# Side-chain replacements in a minibinder against a rosid acid phosphatase

The target was an acid phosphatase from rosids.

Target sequence: MSVFGKPSCHLRACDALAEAEGSNGYWLSWRLVVEANNMSVWRTVPPQFQRHVESYMTGGQYERDLKLIIDQVTAYANGIAVSDDGMDAWILDIDDTIISNMLYYKGKRYGCDPFDAAGFKAWAVRGEFPAIPAVLGLFKKLVDDGFKVIFLTARDQETLRPATFNNLRNQGFDGYERLIMK

Starting binder: MKIFVFFLMLNPFSKKIAAVIVELDDDDGKVHYFPADPGDDDLSDFPSDEEIKEYAKELLKEIE

Here is the predicted structure of the unmutated complex.
């Protein structure tokens, strides 16, 4: 069992199975980033909430929330004095951090279906996931400020490196130092 | 040399999103959450700052 992203089974979570109101069990980006591909346990969205999740993710509020958060991250980054030796680095995850996996999730009822590794790979190999615009802006700022930026991903290097490289280039992620894959 | 590990956490069911930055230097680390005060909702289930720092340090061992 993973320590990161584990759905908490405190009273609210247990009650949520009866009411489908548990809010802490559905960490799409969290599971891909923090759990390092060893994560085998995450919850699906109950089917009656498919439209609830879809409305948030596609109706504009997700984008507005993210813009506000990234503005705060940008302010934090502005307070950092970049070292003269050029060795300060930011390590960024890829999936659902710099590019959106929503094209995959549309076919999985926005999280109601279990994660389908083969289906995800079929999308990833196309190299067509769009940049998350606010995060692309942050990326460009970090590079311009003189940070080294390294992308670190659990995507399989042998089968997904060309597509991932092309996806990043085509979406405007230029000037990063290195792409490290599994 | 300073290293900043950045990732997003998203719970589309609760409509919550947060950014996490793990700031690492030679001898220790610090976890920053954005928004800085996310309230008592989904972040109560996040791993501890120490668990997040340990994760970030293990990731660094995979970088040459």
């Amino acid at each position: 069992m993973s320590v990161f992203g584990k759905p908490s089974c405190h009273l609210r979570a247990c009650d949520a199975l009866a009411e489908a109101e548990g809010s802490n069990g559905y960490w799409l980006s969290w599971r891909l980033v923090v759990e390092a591909n060893n994560m085998s346990v995450w919850r699906t969205v109950p089917p009656q909430f498919q439209r609830h999740v879809e409305s948030y993710m596609t109706g504009g509020q997700y984008e507005r929330d993210l813009k506000l958060i990234i503005d705060q991250v940008t302010a934090y980054a502005n307070g950092i004095a970049v070292s003269d030796d050029g060795m300060d680095a930011w390590i960024l995850d890829i999936d659902d951090t710099i590019i959106s996996n929503m094209l995959y999730y549309k076919g999985k009822r926005y999280g109601c279906d279990p994660f389908d590794a083969a289906g995800f790979k079929a999308w990833a190999v196309r190299g067509e996931f769009p940049a998350i615009p606010a995060v692309l802006g942050l990326f460009k700022k970090l590079v311009d400020d003189g940070f080294k930026v390294i992308f670190l991903t659990a995507r399989d290097q042998e089968t997904l490196r060309p597509a991932t490289f092309n996806n990043l280039r085509n979406q405007g992620f230029d000037g990063y130092e290195r792409l490290i894959m599994k | 040399m300073k290293i900043f590990v950045f990732f997003l956490m998203l719970n589309p069911f609760s409509k919550k999103i947060a950014a996490v930055i793990v700031e690492l230097d030679d001898d220790d680390g610090k976890v920053h959450y954005f928004p800085a005060d996310p309230g008592d909702d989904d972040l109560s289930d996040f791993p501890s700052d120490e668990e997040i720092k340990e994760y970030a340090k293990e990731l660094l061992k995979e970088i040459e």

All structures and binding effects described here came from computation rather than experiment.

## 1. Positions 12, 35 and 46

Pro12→Val/Pro35→Ile/Phe46→Val altered binder loop residues that touched, respectively, target Leu28, Val53 and Met57; Ile69; and Trp30. Predicted binding was essentially unchanged, and the starting design remained the running best. Val46 only grazed target Trp30, while the Ile35 backbone hydrogen-bonded to target Gln72, so gains may have offset losses.

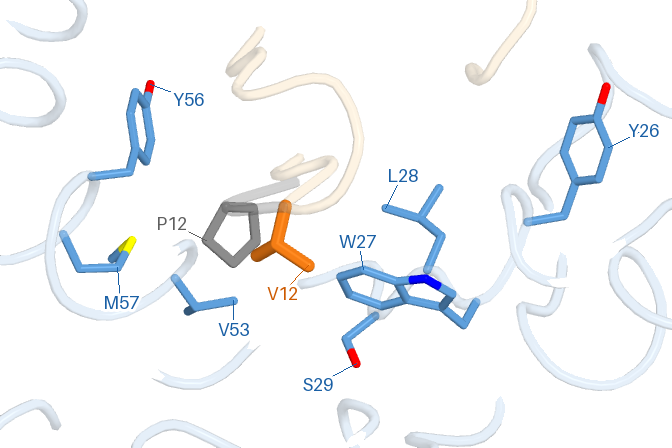
Pro12→Val near target Trp27, Leu28 and Val53, with the old side chain gray, the new one orange and target residues blue. Only one of the repeated predictions is pictured each time, with dashes for its possible hydrogen bonds; only those that persist from model to model count as bonds in the text.

## 2. Positions 14, 15 and 63

In Ser14→Lys/Lys15→Gly/Ile63→Val, the loop serine had touched target Ser23, the lysine His52 and Tyr56, and the helical isoleucine Ile91 and Ile180. Modelled binding held level, and the variant was set aside. The loop contacts faded, but Val63 added target Ile150 and a backbone hydrogen bond to Arg178, perhaps compensating.

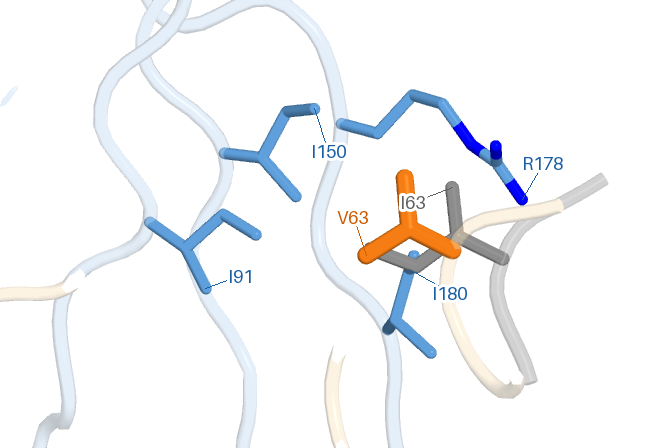
Ile63→Val among target Ile91, Ile150, Arg178 and Ile180.

## 3. Positions 13, 45 and 63

Phe13→Leu/Asp45→Glu/Ile63→Met replaced a ring lying against target Tyr26, Val45, Phe49 and their neighbours, a free aspartate, and the isoleucine beside target Ile91 and Ile180. No clear change in binding was predicted, so the running best stood. Leu13 covered less surface, possibly balanced by the flexible Met63 reaching target Ile150 and Leu152.

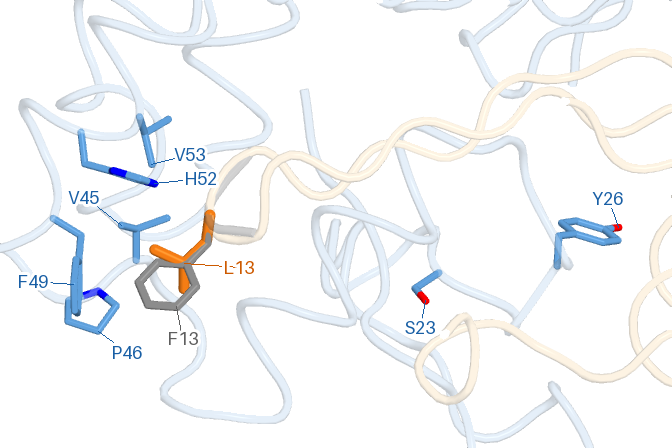
Phe13→Leu near target Tyr26, Phe49 and His52.

## 4. Positions 1, 15, 21 and 64

Met1→Tyr/Lys15→Val/Ile21→Phe/Glu64→Asp involved contacts with target Met87 (Met1), His52 and Tyr56 (Lys15), and Tyr76 and Trp90 (Ile21); Glu64 had none. The variant was predicted to weaken binding sharply and was dropped. The new residues kept the same partners, leaving the loss largely unexplained, although binder Phe4 slipped off target Tyr76.

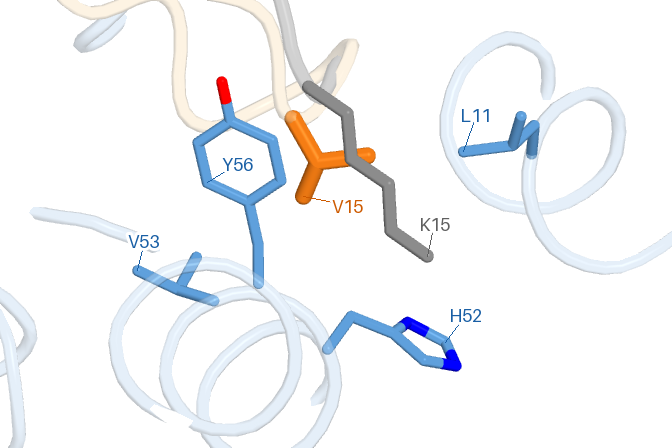
Lys15→Val beside target His52 and Tyr56.

## 5. Positions 15, 19 and 62

Before Lys15→Arg/Ala19→Ser/Glu62→Asp, the lysine met target His52 and Tyr56, the alanine brushed Ile69 and Val73, and the glutamate brushed Ile180. A large weakening of binding was predicted, and the starting design was retained. Asp62 formed a salt bridge with target Lys182, but Arg15 lost target His52, and a hydroxyl at position 19 may have suited its nonpolar surroundings poorly.

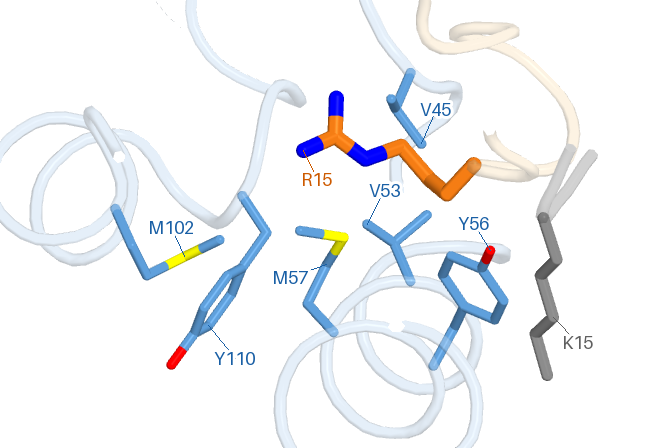
Lys15→Arg near target Val53 and Tyr56, with the old binder superimposed on the new pose.

## 6. Positions 4, 11, 46 and 63

Phe4→Tyr/Asn11→Thr/Phe46→His/Ile63→Val changed a first-strand ring set against target Tyr76, Ile80 and Trp90, along with residues touching Tyr26 and Trp27 (Asn11), Trp30 (Phe46), and Ile91 and Ile180 (Ile63). This combination was predicted to strengthen binding and became the running best.

Tyr4 also reached target Phe147, Val63 repeated its variant 2 contacts, and binder Asp45 paired with target Arg12. Thr11 and His46 made little contact. Fuller hydrophobic packing may have helped, but no replacement could be credited alone.

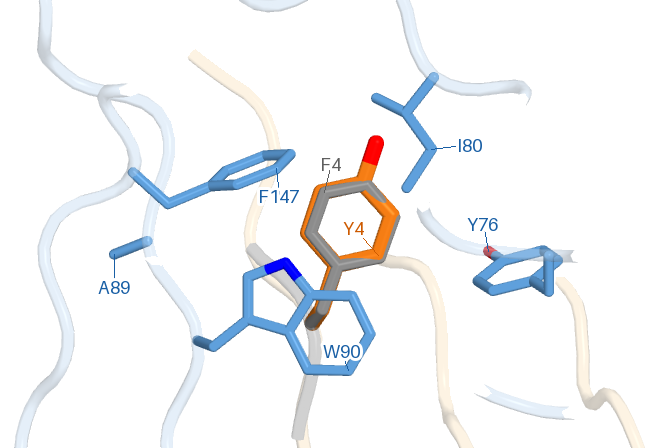
Phe4→Tyr among target Tyr76, Ile80, Trp90 and Phe147.

## 7. Positions 14, 33, 35 and 55

In Ser14→Tyr/Tyr33→Asp/Pro35→Ile/Tyr55→Leu, only Pro35, against target Ile69, and the helical Tyr55, hydrogen-bonded to the target Val3 backbone, had steady partners. Predicted binding weakened greatly, and variant 6 stayed in place. None of the new residues engaged the target, and binder His32 lost target Tyr76. Leucine lacks tyrosine's hydroxyl, and aspartate at position 33 may have unsettled the strand carrying His32.

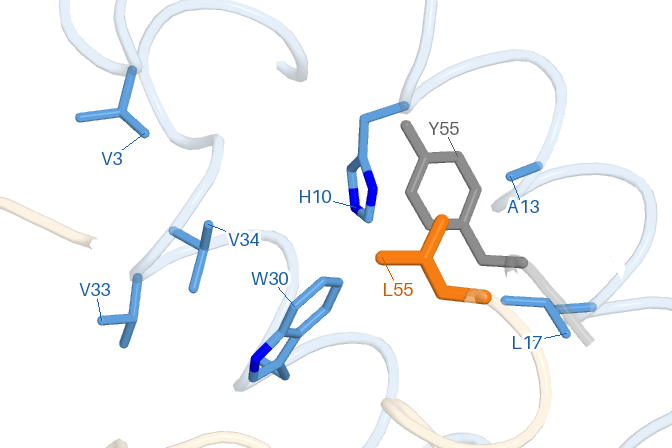
Tyr55→Leu near target Val3, Trp30 and Val33.

## 8. Positions 5, 13, 23 and 45

Val5→Leu/Phe13→Leu/Glu23→Asp/Asp45→Glu acted on contacts with target Ile91 (Val5); Trp27, Val45 and Phe49 (Phe13); Tyr76 (Glu23); and Arg12 (Asp45). The set was predicted to weaken binding and was discarded. Leu13 and Glu45 came away from the target, though both had been tolerated in variant 3. The shorter Asp23 lost the hydrogen bond to target Tyr76, a plausible added cost.

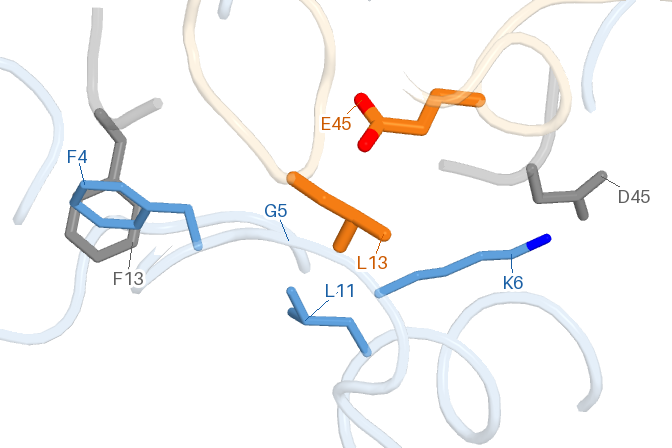
Phe13→Leu/Asp45→Glu with target Phe4, Lys6 and Leu11, the old binder overlaid on the new pose.

## 9. Positions 11, 12 and 59

Thr11→Asn/Pro12→Leu/Leu59→Lys replaced residues that grazed target Ser29, touched Val53, and rested against Phe4 and Leu152, respectively. Weaker binding was predicted, leaving the running best unchanged. Leu12 moved to target Gly25 and Ser29, and Lys59 kept only Leu152. A charge on this hydrophobic helix face was probably unfavourable.

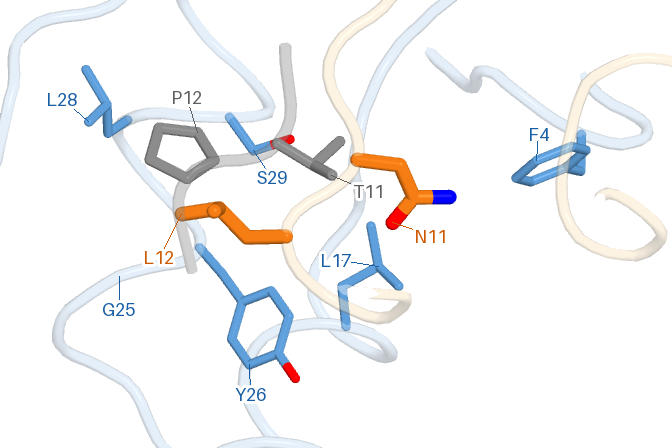
Pro12→Leu/Thr11→Asn near target Gly25 and Ser29, with the old binder superimposed on the new pose.

## 10. Positions 4, 10, 15 and 35

Tyr4→Met/Leu10→Gln/Lys15→Gln/Pro35→Glu affected the ring beside target Tyr76 and Trp90 and loop contacts with Met57 and Tyr62 (Leu10), Tyr56 (Lys15) and Ile69 (Pro35). Modelled binding weakened, so nothing was carried forward. Met4 lost target Tyr76 and the polar Gln10 only skimmed its partners, suggesting poorer hydrophobic packing at both sites.

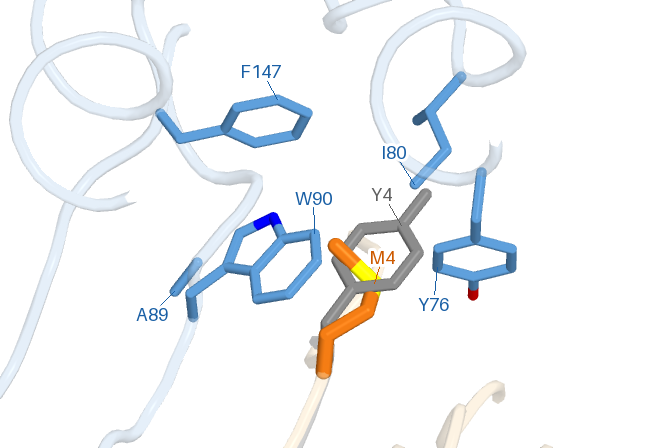
Tyr4→Met among target Tyr76, Trp90 and Phe147.

## 11. Positions 12, 13, 35 and 43

Before Pro12→Leu/Phe13→Glu/Pro35→Asn/Leu43→Phe, the prolines met target Val53 and Ile69, the phenylalanine met Trp27, Val45 and Phe49, and the leucine brushed Trp30. The variant was expected to weaken binding and was not kept. Leu12, Glu13 and Phe43 found no steady partner; a carboxylate was probably ill suited to the nonpolar patch Phe13 had covered.

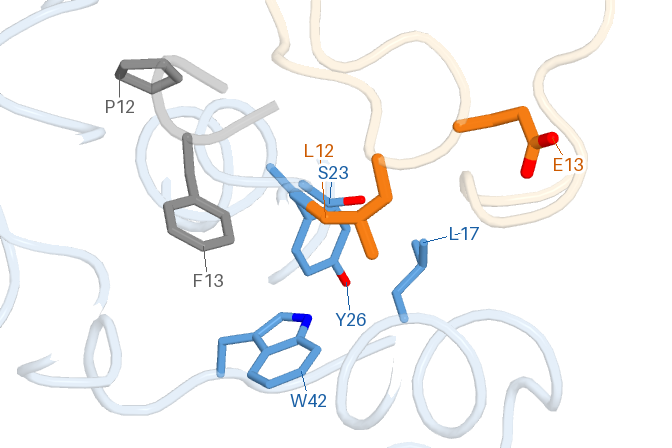
Pro12→Leu/Phe13→Glu with target Leu17, Tyr26 and Trp42, the old binder overlaid on the new pose.

## 12. Positions 3, 6 and 35

Ile3→Val/Phe6→Leu/Pro35→Ala reduced the side chains touching target Ile91 (Ile3); Val73, Trp90, Leu92 and Thr97 (Phe6); and Ile69 (Pro35). Binding was predicted to strengthen, making this the running best.

Leu6 kept only target Leu92 and the backbone pairing with Ile91. The Ala35 backbone bonded to target Gln72, as had happened in discarded variants too. Binder Leu10 gained target Asp65 and Leu66, and binder Pro12 gained Tyr56, so smaller strand residues may have let the loop settle differently.

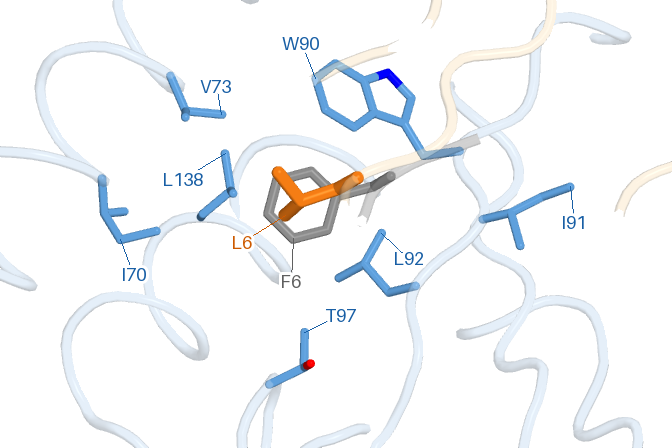
Phe6→Leu among target Val73, Trp90, Leu92 and Thr97.

## 13. Positions 4, 12, 47 and 59

Tyr4→Lys/Pro12→Ala/Pro47→Met/Leu59→Trp removed the ring beside target Tyr76, Ile80, Trp90 and Phe147, prolines against Val53 and Tyr56 (Pro12) and Trp30 (Pro47), and the leucine against Leu152. Predicted binding became far weaker, and variant 12 was retained. Lys4 lost its aromatic partners and the backbone bond to target Ile91, while Ala12 and Met47 disengaged. A charge in the aromatic pocket likely contributed.

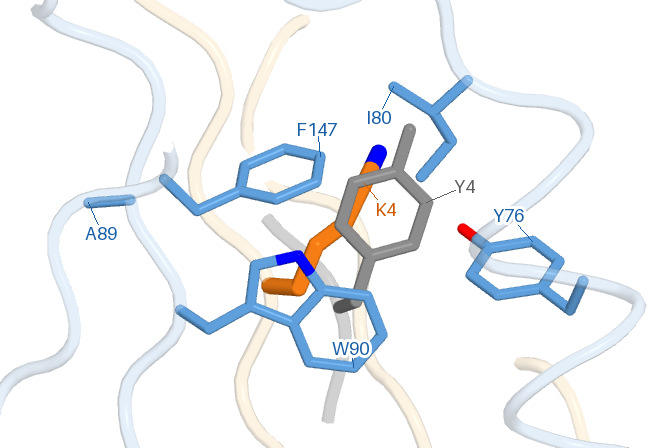
Tyr4→Lys near target Tyr76, Ile80 and Trp90.

## 14. Positions 15, 36, 45 and 59

In Lys15→Ala/Ala36→Asn/Asp45→Glu/Leu59→Arg, the lysine had formed a salt bridge with target Asp65, the alanine touched Asp65 and Ile69, the aspartate grazed Trp30, and the leucine met Leu152. These replacements were predicted to weaken binding and were dropped. Asn36 hydrogen-bonded to target Asp65, apparently too little to offset the lost salt bridge and the charge at position 59.

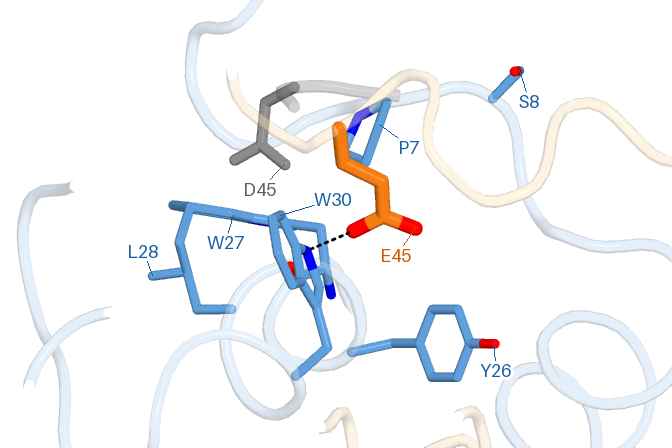
Asp45→Glu near target Pro7 and Trp30, with the old binder superimposed on the new pose.

## 15. Positions 10, 18, 23 and 43

Leu10→Phe/Ala18→Ser/Glu23→Ile/Leu43→Val altered contacts with target Tyr62, Asp65 and Leu66 (Leu10), Ile69 (Ala18) and Tyr76 (Glu23); Leu43 was free. Computed binding weakened markedly, and the running best stood. The binder adopted a different pose, with Phe10 against target Tyr56 and Met57. The ring may have been too bulky for the leucine's site, and Ile23 could not hydrogen-bond to target Tyr76.

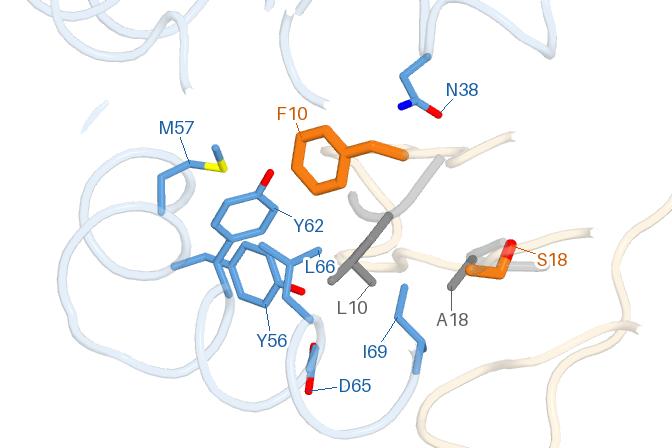
Leu10→Phe/Ala18→Ser near target Tyr56, Met57, Tyr62 and Ile69.

## 16. Positions 8, 10, 19 and 63

Leu8→Glu/Leu10→Phe/Ala19→Lys/Val63→Asn changed nonpolar residues meeting target Leu66 and Thr97 (Leu8), Tyr62, Asp65 and Leu66 (Leu10), Ile69 (Ala19, lightly), and Ile91, Ile150 and Ile180 (Val63). The variant was predicted to weaken binding severely and was discarded. Phe10 disengaged, Asn63 left the target's isoleucine cluster, and Glu8 sat loosely near target Asp96, where like charges may have repelled.

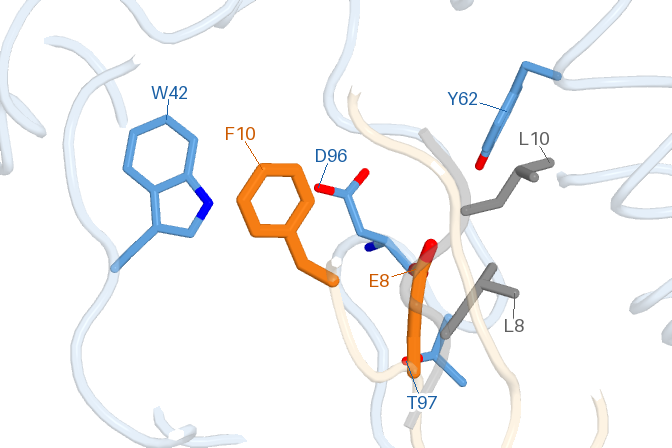
Leu10→Phe/Leu8→Glu with target Tyr62, Asp96 and Thr97, the old binder overlaid on the new pose.

## 17. Positions 4, 6, 11 and 63

Tyr4→Phe/Leu6→Phe/Thr11→Asn/Val63→Ile restored starting residues at sites touching, respectively, the target's Trp90 pocket, Leu92, Tyr56 (lightly) and the isoleucine cluster. The reversions were predicted to weaken binding and were not adopted. Phe4 and Ile63 kept their predecessors' partners and Phe6 gained more, but binder Leu10 and Lys15 lost target Asp65. As in variant 12, a smaller residue 6 appeared to suit the neighbouring loop.

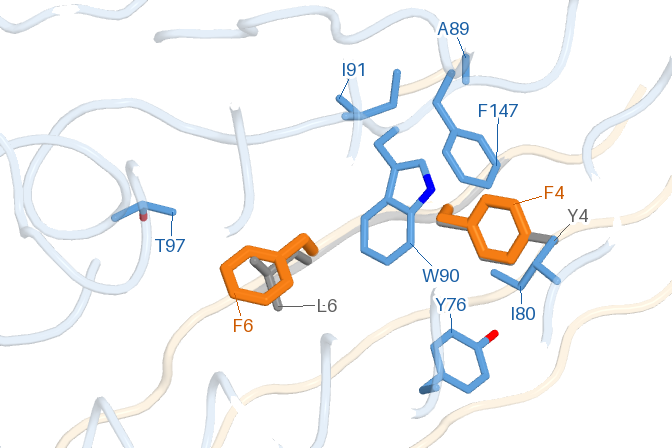
Tyr4→Phe/Leu6→Phe near target Tyr76, Trp90 and Thr97.

## 18. Positions 2, 8 and 59

Before Lys2→Arg/Leu8→Ile/Leu59→Lys, the lysine's backbone bonded to target Asp88 and Ala89, Leu8 met Leu66 and Thr97, and Leu59 met Leu152. Predicted binding weakened, so the running best was kept. Arg2 gained a salt bridge to target Asp88, but both Ile8 and binder Leu10 lost target Leu66. Those losses, with another charge at position 59, probably outweighed the gain.

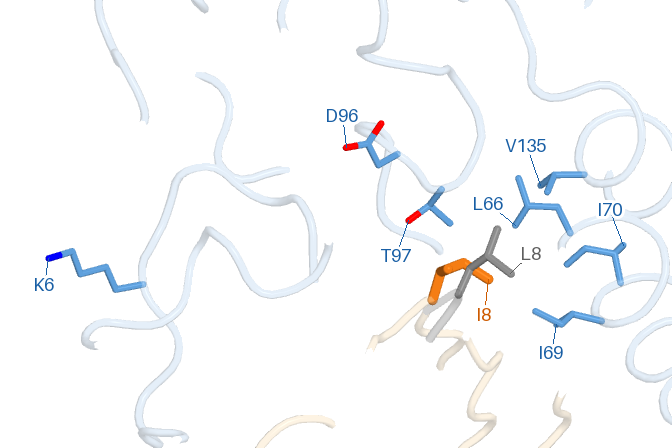
Leu8→Ile near target Leu66, Asp96 and Thr97.

## The final design and the target's preferences

Variant 12 was best overall, carrying Ile3→Val/Phe4→Tyr/Phe6→Leu/Asn11→Thr/Pro35→Ala/Phe46→His/Ile63→Val. It was predicted to bind far more strongly than the starting design, with a confidently modelled interface.

Final binder: MKVYVLFLMLTPFSKKIAAVIVELDDDDGKVHYFAADPGDDDLSDHPSDEEIKEYAKELLKEVE

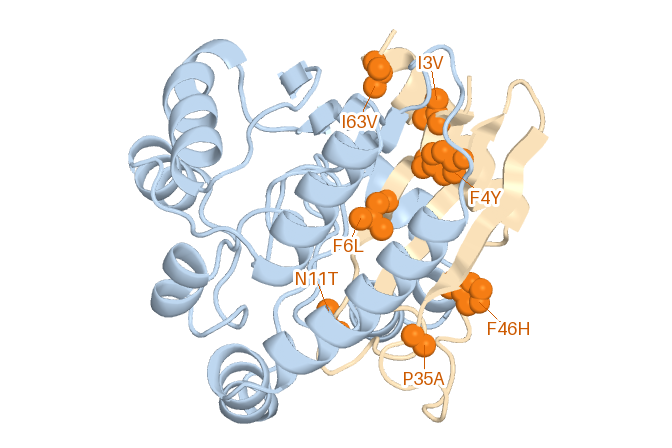
The final complex, with the target pale blue, the binder pale orange and side chains differing from the start as orange spheres.

Because replacements always came in groups, individual preferences remained inferences. The predictions favoured a first strand paired with target Ala89 and Ile91, carrying an aromatic residue at position 4 against target Tyr76, Trp90 and Phe147, and modest aliphatic residues at 3 and 6. They favoured leucines at binder positions 8 and 10 beside target Leu66, Pro12 and Phe13 near target Val53, and Leu59 and Val63 against target Leu152 and the isoleucine cluster. Useful polar contacts appeared to be binder Glu23 and His32 with target Tyr76, and binder Lys15 with target Asp65.

The predictions disfavoured variants with charged or polar side chains at binder positions 4, 8, 10, 13, 19, 59 or 63 (tyrosine at 4 excepted), a ring at 10, or loss of Glu23. An added salt bridge did not rescue predicted binding where other contacts were lost.